# Side-chain replacements in a nanobody against a bacterial nucleotidyltransferase domain

The target is a bacterial polymerase beta nucleotidyltransferase domain-containing protein.

Target sequence: MIITETDLAAMVRSIVDAVQPERIILFGSSMARGEATEESDIDLLVMEREGFTGRSRWRELQAIRKAIADFRISKDILLYSRDEVVRRQRSMNHIVAHAMKEGRLLYERS

Starting nanobody, numbered sequentially along the chain: QVQLVESGGGLVQAGGSLRLSCAASGSVDRINVMGWYRQAPGKERELVAAIGIRDGSTYYADSVKGRFTISRDNAKNTVYLQMNSLKPEDTAVYYCAAYIITIARFYWGQGTQVTVSS

Co-folded model of the target and the binder:
Amino acid sequence: MIITETDLAAMVRSIVDAVQPERIILFGSSMARGEATEESDIDLLVMEREGFTGRSRWRELQAIRKAIADFRISKDILLYSRDEVVRRQRSMNHIVAHAMKEGRLLYERS
Amino acid sequence: QVQLVESGGGLVQAGGSLRLSCAASGSVDRINVMGWYRQAPGKERELVAAIGIRDGSTYYADSVKGRFTISRDNAKNTVYLQMNSLKPEDTAVYYCAAYIITIARFYWGQGTQVTVSS
């Protein structure tokens, strides 16, 4: 399914309202590589400034999933802190490095 | 900055039609979505229709599907809302809105009154 600009706008707004992230990046599941796949699901990398020490990553992820549950689009959410993104970019062929390099920046907090 | 100017509101009989226009100026190249919200007295502002500026994708609230049509003229940076088969419950102030995804920000027009009498 091809995601539209109106769907993207609504999804970004819902995620931002729910968790106030630092960035949201859109990338395709074929970018996860290693496995050929058919038609792309939507993959979203959500980056938050603070780490998950003292707060639950699982609860944050559930908040994001709840915020976008009504969009009838197959989607995967990767949730990382800024420090985790920095570390994983250095890991070379990690999916985070690929998303940061080739994904579409949907949202960046000013 | 984005500025939005609406026009086309007014008084119309039930079953009638109106066409709203919204002209955008300023940083128009950054706008991803334009659309219309409405607010009746004592009610919350609700999304009526939206159009993706680059891809032409549309959204309609269930209450207006089949009666309202949103369209765009990118050369004029203008969107239109054709409202047919109007009902008294469509009475509201209609606000044009523009949305820039990367900063998650709305810009709003001043609003135009639509009144549908029975």

All structures and binding outcomes here are computed, not measured.

## 1. I101->K and T102->K

Both replacements put lysine into the binder's CDR3. I101 packs against the target's L8, A9, V12 and L106, while T102 leans on L106 and forms backbone hydrogen bonds with L106 and E108 of a target strand.

Predicted affinity drops sharply, and no reliable binding pose emerges. Burying a charge in the hydrophobic patch around position 101 is a likely cause, though the two lysines are not tested separately.

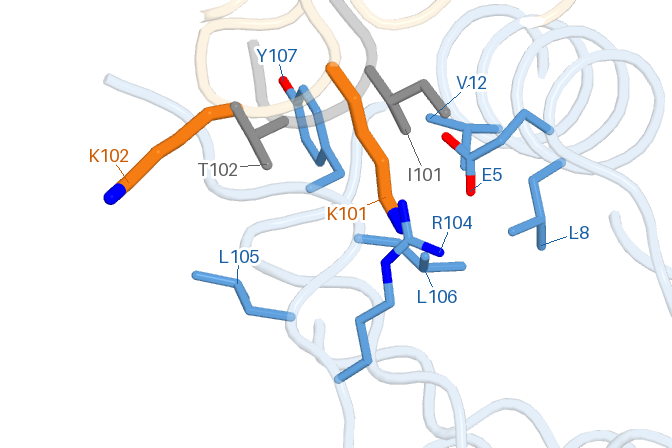
I101->K and T102->K, overlaid on the earlier pose near target L8, V12 and L106, with old side chains gray, new ones orange and target residues blue. Each close-up shows one of several predicted models, with close polar atoms joined by dashes; the text goes by what most predictions agree on, which may be fewer bonds.

## 2. V33->P and I51->L

In CDR1, V33 rests on the target's helical E5 and T6. In CDR2, I51 only grazes T6.

Once proline and leucine take their places, the predicted interaction is severely undermined, with no dependable pose. Proline removes a backbone NH and may distort the nanobody, although the leucine could also contribute.

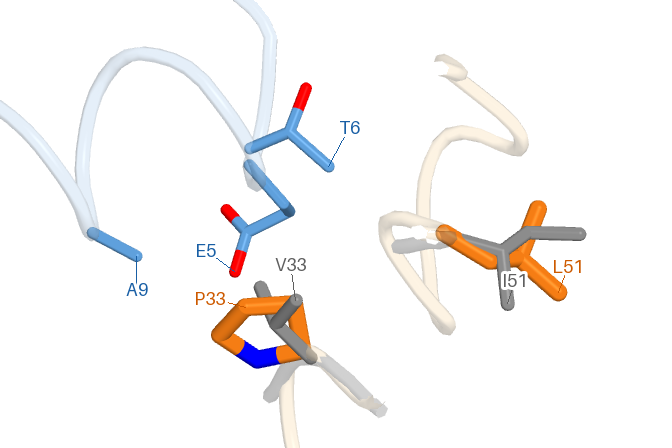
V33->P and I51->L, overlaid on the earlier pose beside target E5, T6 and A9.

## 3. G52->R and S57->G

This step alters CDR2, where G52 brushes the target's E5 and T6. Binder S57 packs on T4 and hydrogen-bonds to the backbone and side chain of T6.

Due to these replacements, the modeled interaction is greatly weakened and its geometry is uncertain. Arginine may not fit where glycine approaches the helix, and position 57 loses its hydrogen-bonding hydroxyl.

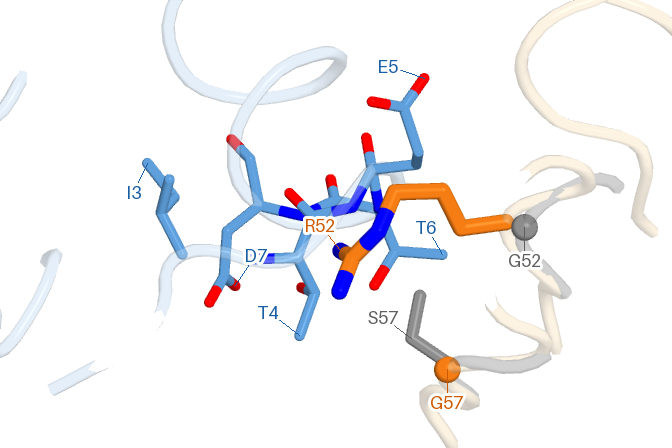
G52->R and S57->G, overlaid on the earlier pose around target T4, E5 and T6.

## 4. I51->R and D55->Y

Binder I51 lies at the edge of the target's T6. D55, also in CDR2, packs against E5 and hydrogen-bonds to its backbone.

Following the two replacements, the nanobody is predicted to bind far more weakly, without a settled pose. Aspartate suits the exposed NH groups at the start of a helix, a role tyrosine probably cannot fill. Arginine at 51 may also disturb the nanobody's own packing.

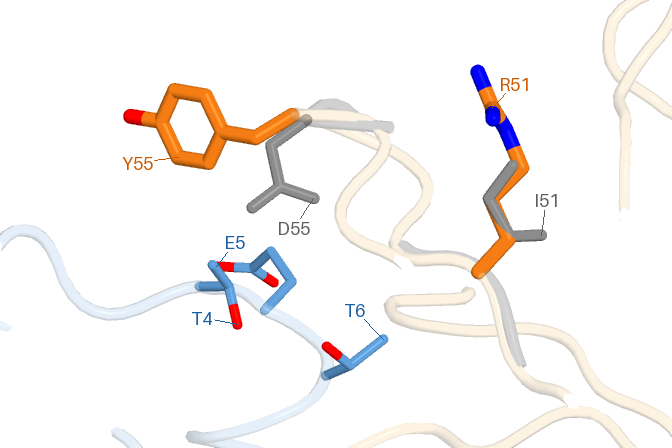
I51->R and D55->Y, overlaid on the earlier pose near target T4, E5 and T6.

## 5. I53->T and T102->R

I53 in CDR2 has no lasting contact with the target. T102 in CDR3 packs on target L106 and pairs its backbone with L106 and E108.

When threonine and arginine are modeled at these respective sites, the complex is stabilized, and this design becomes the running best.

R102 keeps the backbone pairing, packs on L105 and forms a salt bridge with E108. The backbones of binder T53, R54 and D55 gain hydrogen bonds to target E5, and R54 packs against it, while binder N32 loses its bond to E5. Either the closer hold on E5 or the new strand contacts could explain the gain.

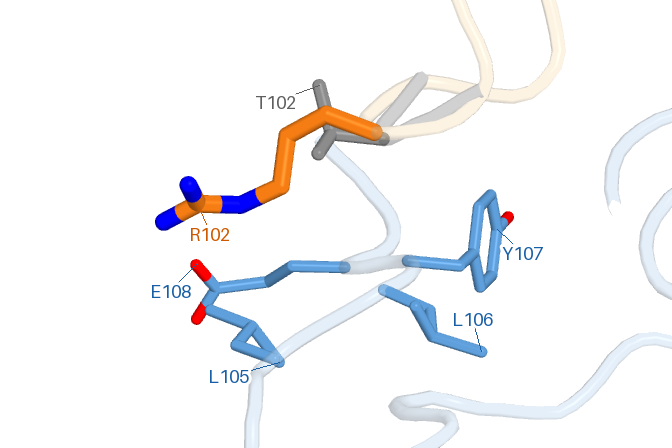
T102->R beside target L105, L106, Y107 and E108.

## 6. R54->H and S57->D

In the running best, CDR2's R54 meets target E5 through packing, a backbone hydrogen bond and a salt bridge. S57 lies against T4 and hydrogen-bonds to T6.

Introducing histidine at 54 and aspartate at 57 lowers predicted binding. H54 still packs on E5 and hydrogen-bonds to it, but the salt bridge is gone. D57 retains only the T4 contact. Both losses plausibly matter.

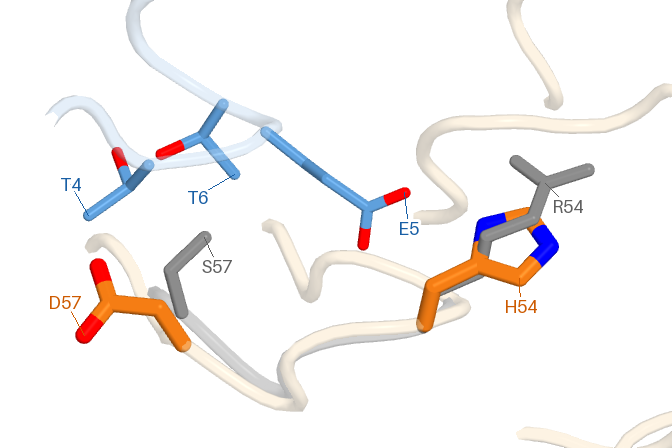
R54->H and S57->D with target T4, E5 and T6.

## 7. Y99->R and R102->P

Within CDR3, Y99 packs on the target's A9. R102 contacts L105, pairs with the backbone of L106 and E108, and bridges to the E108 carboxylate.

Computed affinity falls steeply, and no convincing pose is found. Proline lacks the NH that strand pairing likely needs, while arginine at 99 would bring a positive charge near the target's R13.

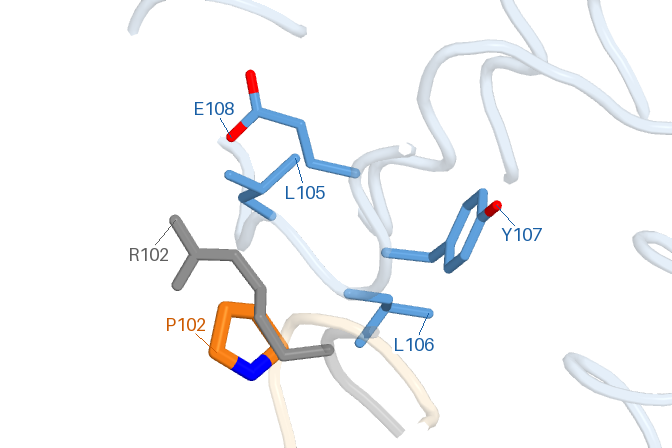
R102->P, overlaid on the earlier pose along target L105 to E108.

## 8. V28->I and Y59->S

Neither V28 in CDR1 nor Y59 in CDR2 touches the target consistently.

Once they become isoleucine and serine, respectively, the predicted interaction is strengthened, and both replacements join the running best. I28 still makes no steady contact, S59 just reaches target T6, and binder V33 stops packing on E5. These contacts do not explain the improvement.

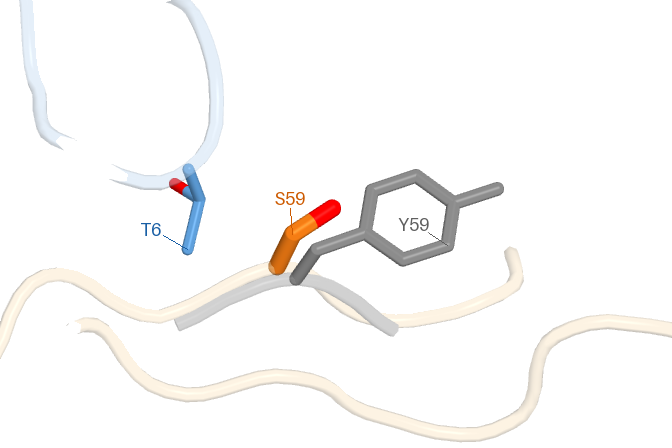
Y59->S near target T6.

## 9. R54->S and F106->W

Binder R54 holds target E5 by its salt bridge, packing and a backbone hydrogen bond. F106 in CDR3 lies against the target's R13.

Due to this pair of replacements, the modeled interaction is undermined. S54 hydrogen-bonds to E5 but provides neither packing nor charge pairing, while W106 still rests on R13. As in step 6, losing the arginine is a reasonable suspect, though the larger ring may carry its own cost.

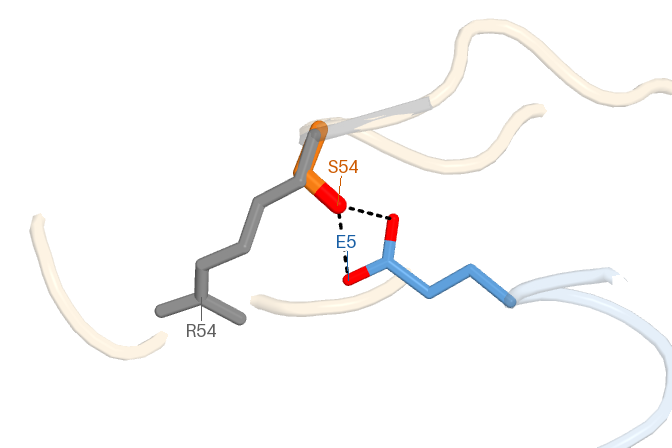
R54->S beside target E5.

## 10. A50->S and R102->I

A50 in CDR2 skims target T6. R102 packs on L105 and pairs with the backbone of L106 and E108, though its salt bridge is not evident in the current running best.

Following these replacements, the nanobody is predicted to bind about as strongly as before, and the running best is retained.

S50 remains marginal. I102 keeps the backbone bonds and packs on L105, L106 and Y107, suggesting that this site does not require a charge. Elsewhere, binder N32 regains its bond to target E5, the backbones of T53, R54 and D55 lose theirs, and R54 nears the target's like-charged R104. Gains and losses may cancel.

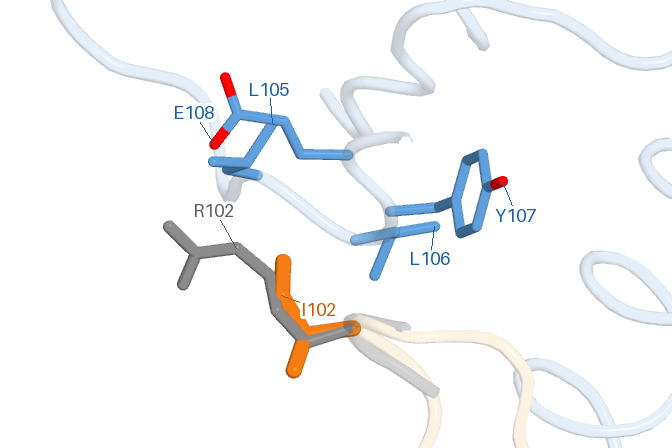
R102->I against target L105, L106, Y107 and E108.

## 11. N32->V and G52->F

N32 in CDR1 lightly touches target E5, and G52 in CDR2 sits at the margin of E5 and T6.

When valine and phenylalanine are modeled there, the complex is strongly destabilized and has no trustworthy pose. As in step 3, a bulky residue at 52 probably crowds the helix. Valine also removes a potential polar partner for E5.

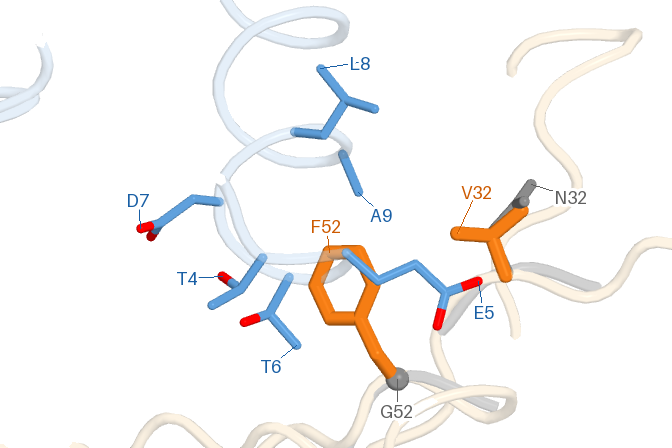
N32->V and G52->F, overlaid on the earlier pose by target T4 to A9.

## 12. N32->R and I51->P

Binder N32 and I51 make only glancing contacts, with target E5 and T6 respectively.

Introducing arginine at 32 and proline at 51 greatly lowers predicted binding, leaving the pose unresolved. Such faint contacts explain little. Every variant replacing I51 fares badly, so it may support the shape of CDR2, but each also carries a second replacement.

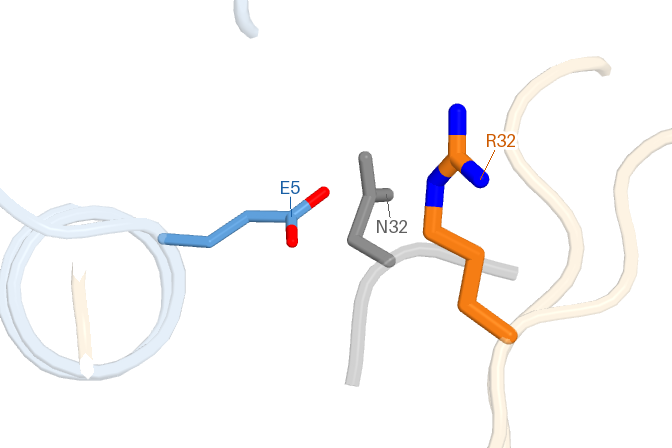
N32->R, overlaid on the earlier pose next to target E5.

## 13. D55->K and Y99->M

Binder D55 packs on target E5 and hydrogen-bonds with it, including to its backbone, despite their like charges. Y99 now packs on both A9 and R13.

Predicted affinity is far lower, with no well-defined pose. Lysine might seem a better partner for glutamate, but its side chain cannot accept a hydrogen bond from the target backbone. Methionine also gives up the flat ring at 99, so the cause remains ambiguous.

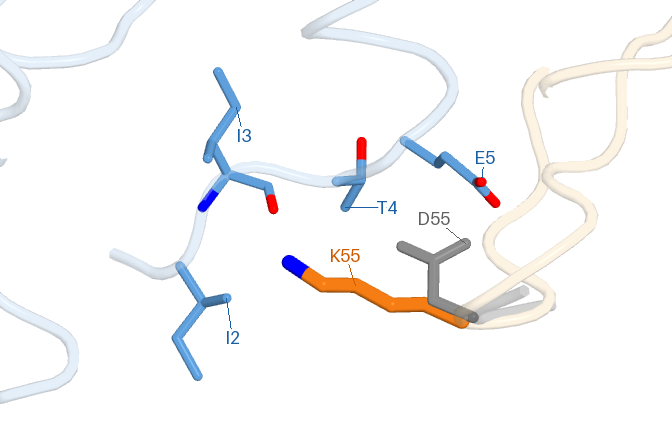
D55->K, overlaid on the earlier pose near target I2, I3, T4 and E5.

## 14. I101->Y and A104->I

Both replacements enlarge CDR3 side chains. I101 nestles among target L8, A9, V12 and L106, and A104 fits against V16 and Y107.

Once they are made, the computed interaction is severely weakened, and no credible pose remains. One or both side chains probably overfill the space between helix and strand. Together with step 1, this suggests that position 101 favors a medium-sized aliphatic residue.

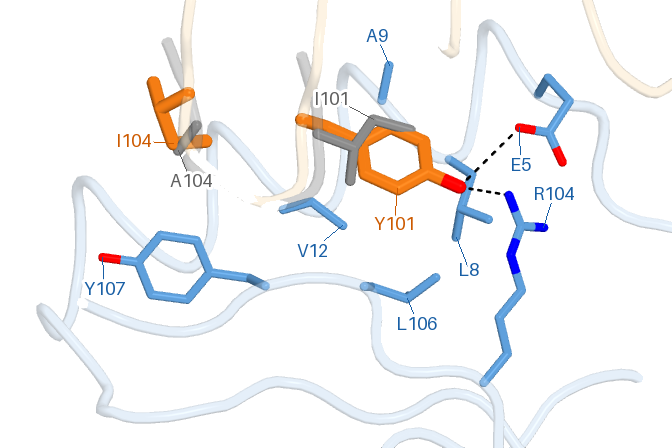
I101->Y and A104->I among target L8, A9, V12, L106 and Y107.

## 15. V33->I and R54->H

Binder V33 now packs only on target T6, while R54 has its salt bridge, packing and backbone bond with E5.

Due to these replacements, the predicted interaction is weakened. I33 reaches E5, T6 and A9, but binder I101 loses its contact with L106. H54 again keeps hydrogen bonds and packing without the salt bridge. Broader contact at 33 apparently does not make up for these losses.

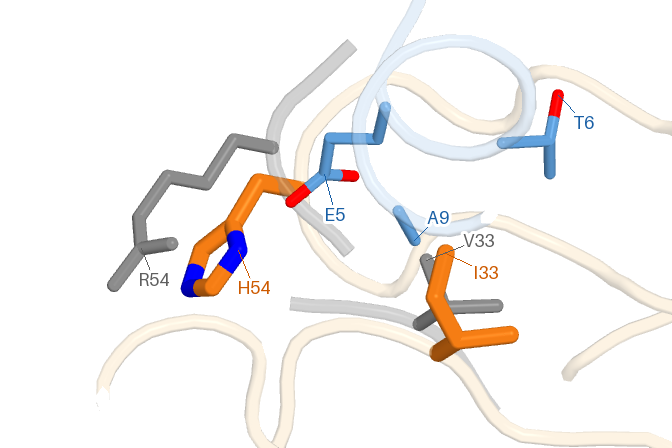
V33->I and R54->H with target E5, T6 and A9.

## 16. G52->N and S57->A

Binder G52 sits just within reach of target E5 and T6. S57 packs on T4 and hydrogen-bonds to T6.

Following the replacements, the nanobody is expected to bind much more weakly, with no reliable pose. Even asparagine may be too large at 52, and alanine lacks the serine hydroxyl. Step 3 alters the same pair, and neither step separates their effects.

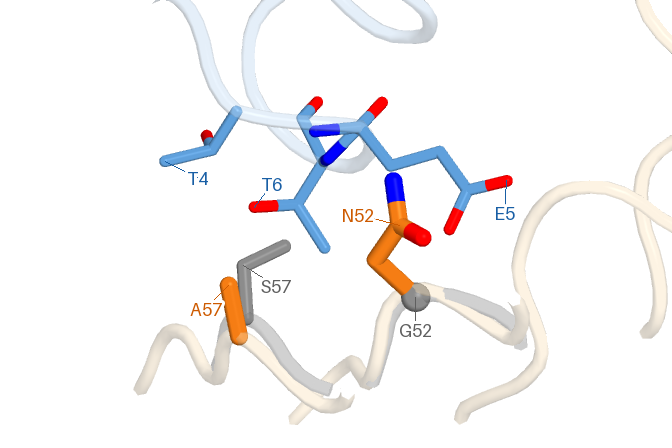
G52->N and S57->A, overlaid on the earlier pose around target T4, E5 and T6.

## 17. Y99->F and I103->T

In CDR3, Y99 packs on the target's A9 and R13, and I103 brushes Y107 and E108.

When phenylalanine and threonine are modeled in their places, the complex is stabilized, giving a new running best. F99 keeps both contacts, and T103 only grazes Y107. The ring appears sufficient without its hydroxyl, consistent with the poor arginine and methionine variants, but the contacts do not reveal the source of the gain.

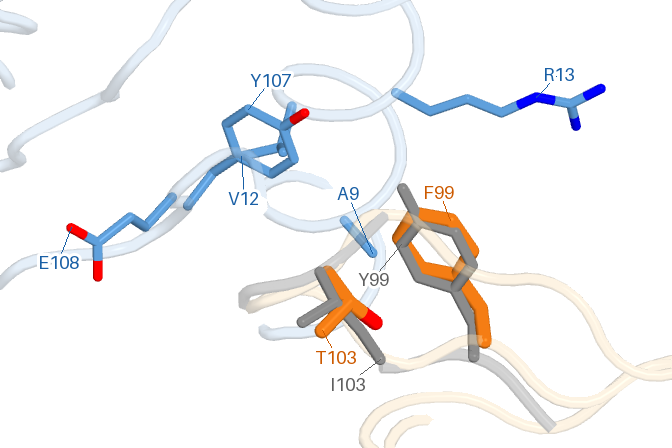
Y99->F and I103->T near target A9, R13, Y107 and E108.

## What this target wants from a binder

The best design overall comes from step 17 and carries V28->I, I53->T, Y59->S, Y99->F, T102->R and I103->T. Its modeled interface is confident, and its predicted binding is far better than that of the starting nanobody.

Final sequence: QVQLVESGGGLVQAGGSLRLSCAASGSIDRINVMGWYRQAPGKERELVAAIGTRDGSTSYADSVKGRFTISRDNAKNTVYLQMNSLKPEDTAVYYCAAFIIRTARFYWGQGTQVTVSS

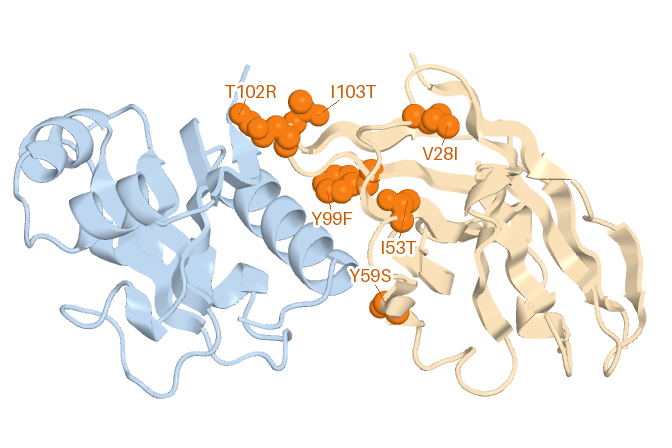
The final complex, with the target pale blue, the binder pale orange and side chains that differ from the start as orange spheres.

Because replacements come in pairs, preferences at single positions are inferences. Around the target's T4, E5 and T6, the predictions favor a compact, polar CDR2: glycine at 52, backbone bonds to E5 from 53 through 55, aspartate at 55 and serine at 57. Arginine is favored at 54, although its salt bridge is not evident in the final model. Binder N32 and V33 pack alongside.

Farther along the helix and on the adjacent strand, they favor closely fitted nonpolar side chains: isoleucine at 101 against target L8, A9, V12 and L106, and alanine at 104 against V16 and Y107. Aromatic rings at binder 99 and 106 meet target R13, which also hydrogen-bonds to framework Y37. Position 102 pairs its backbone with L106 and E108 and accommodates arginine or isoleucine.

The predictions argue against proline at 33, 51 or 102, any side chain tried at 52, charge or extra bulk at 101, enlargement of 104, and replacing I51, R54, D55 or S57.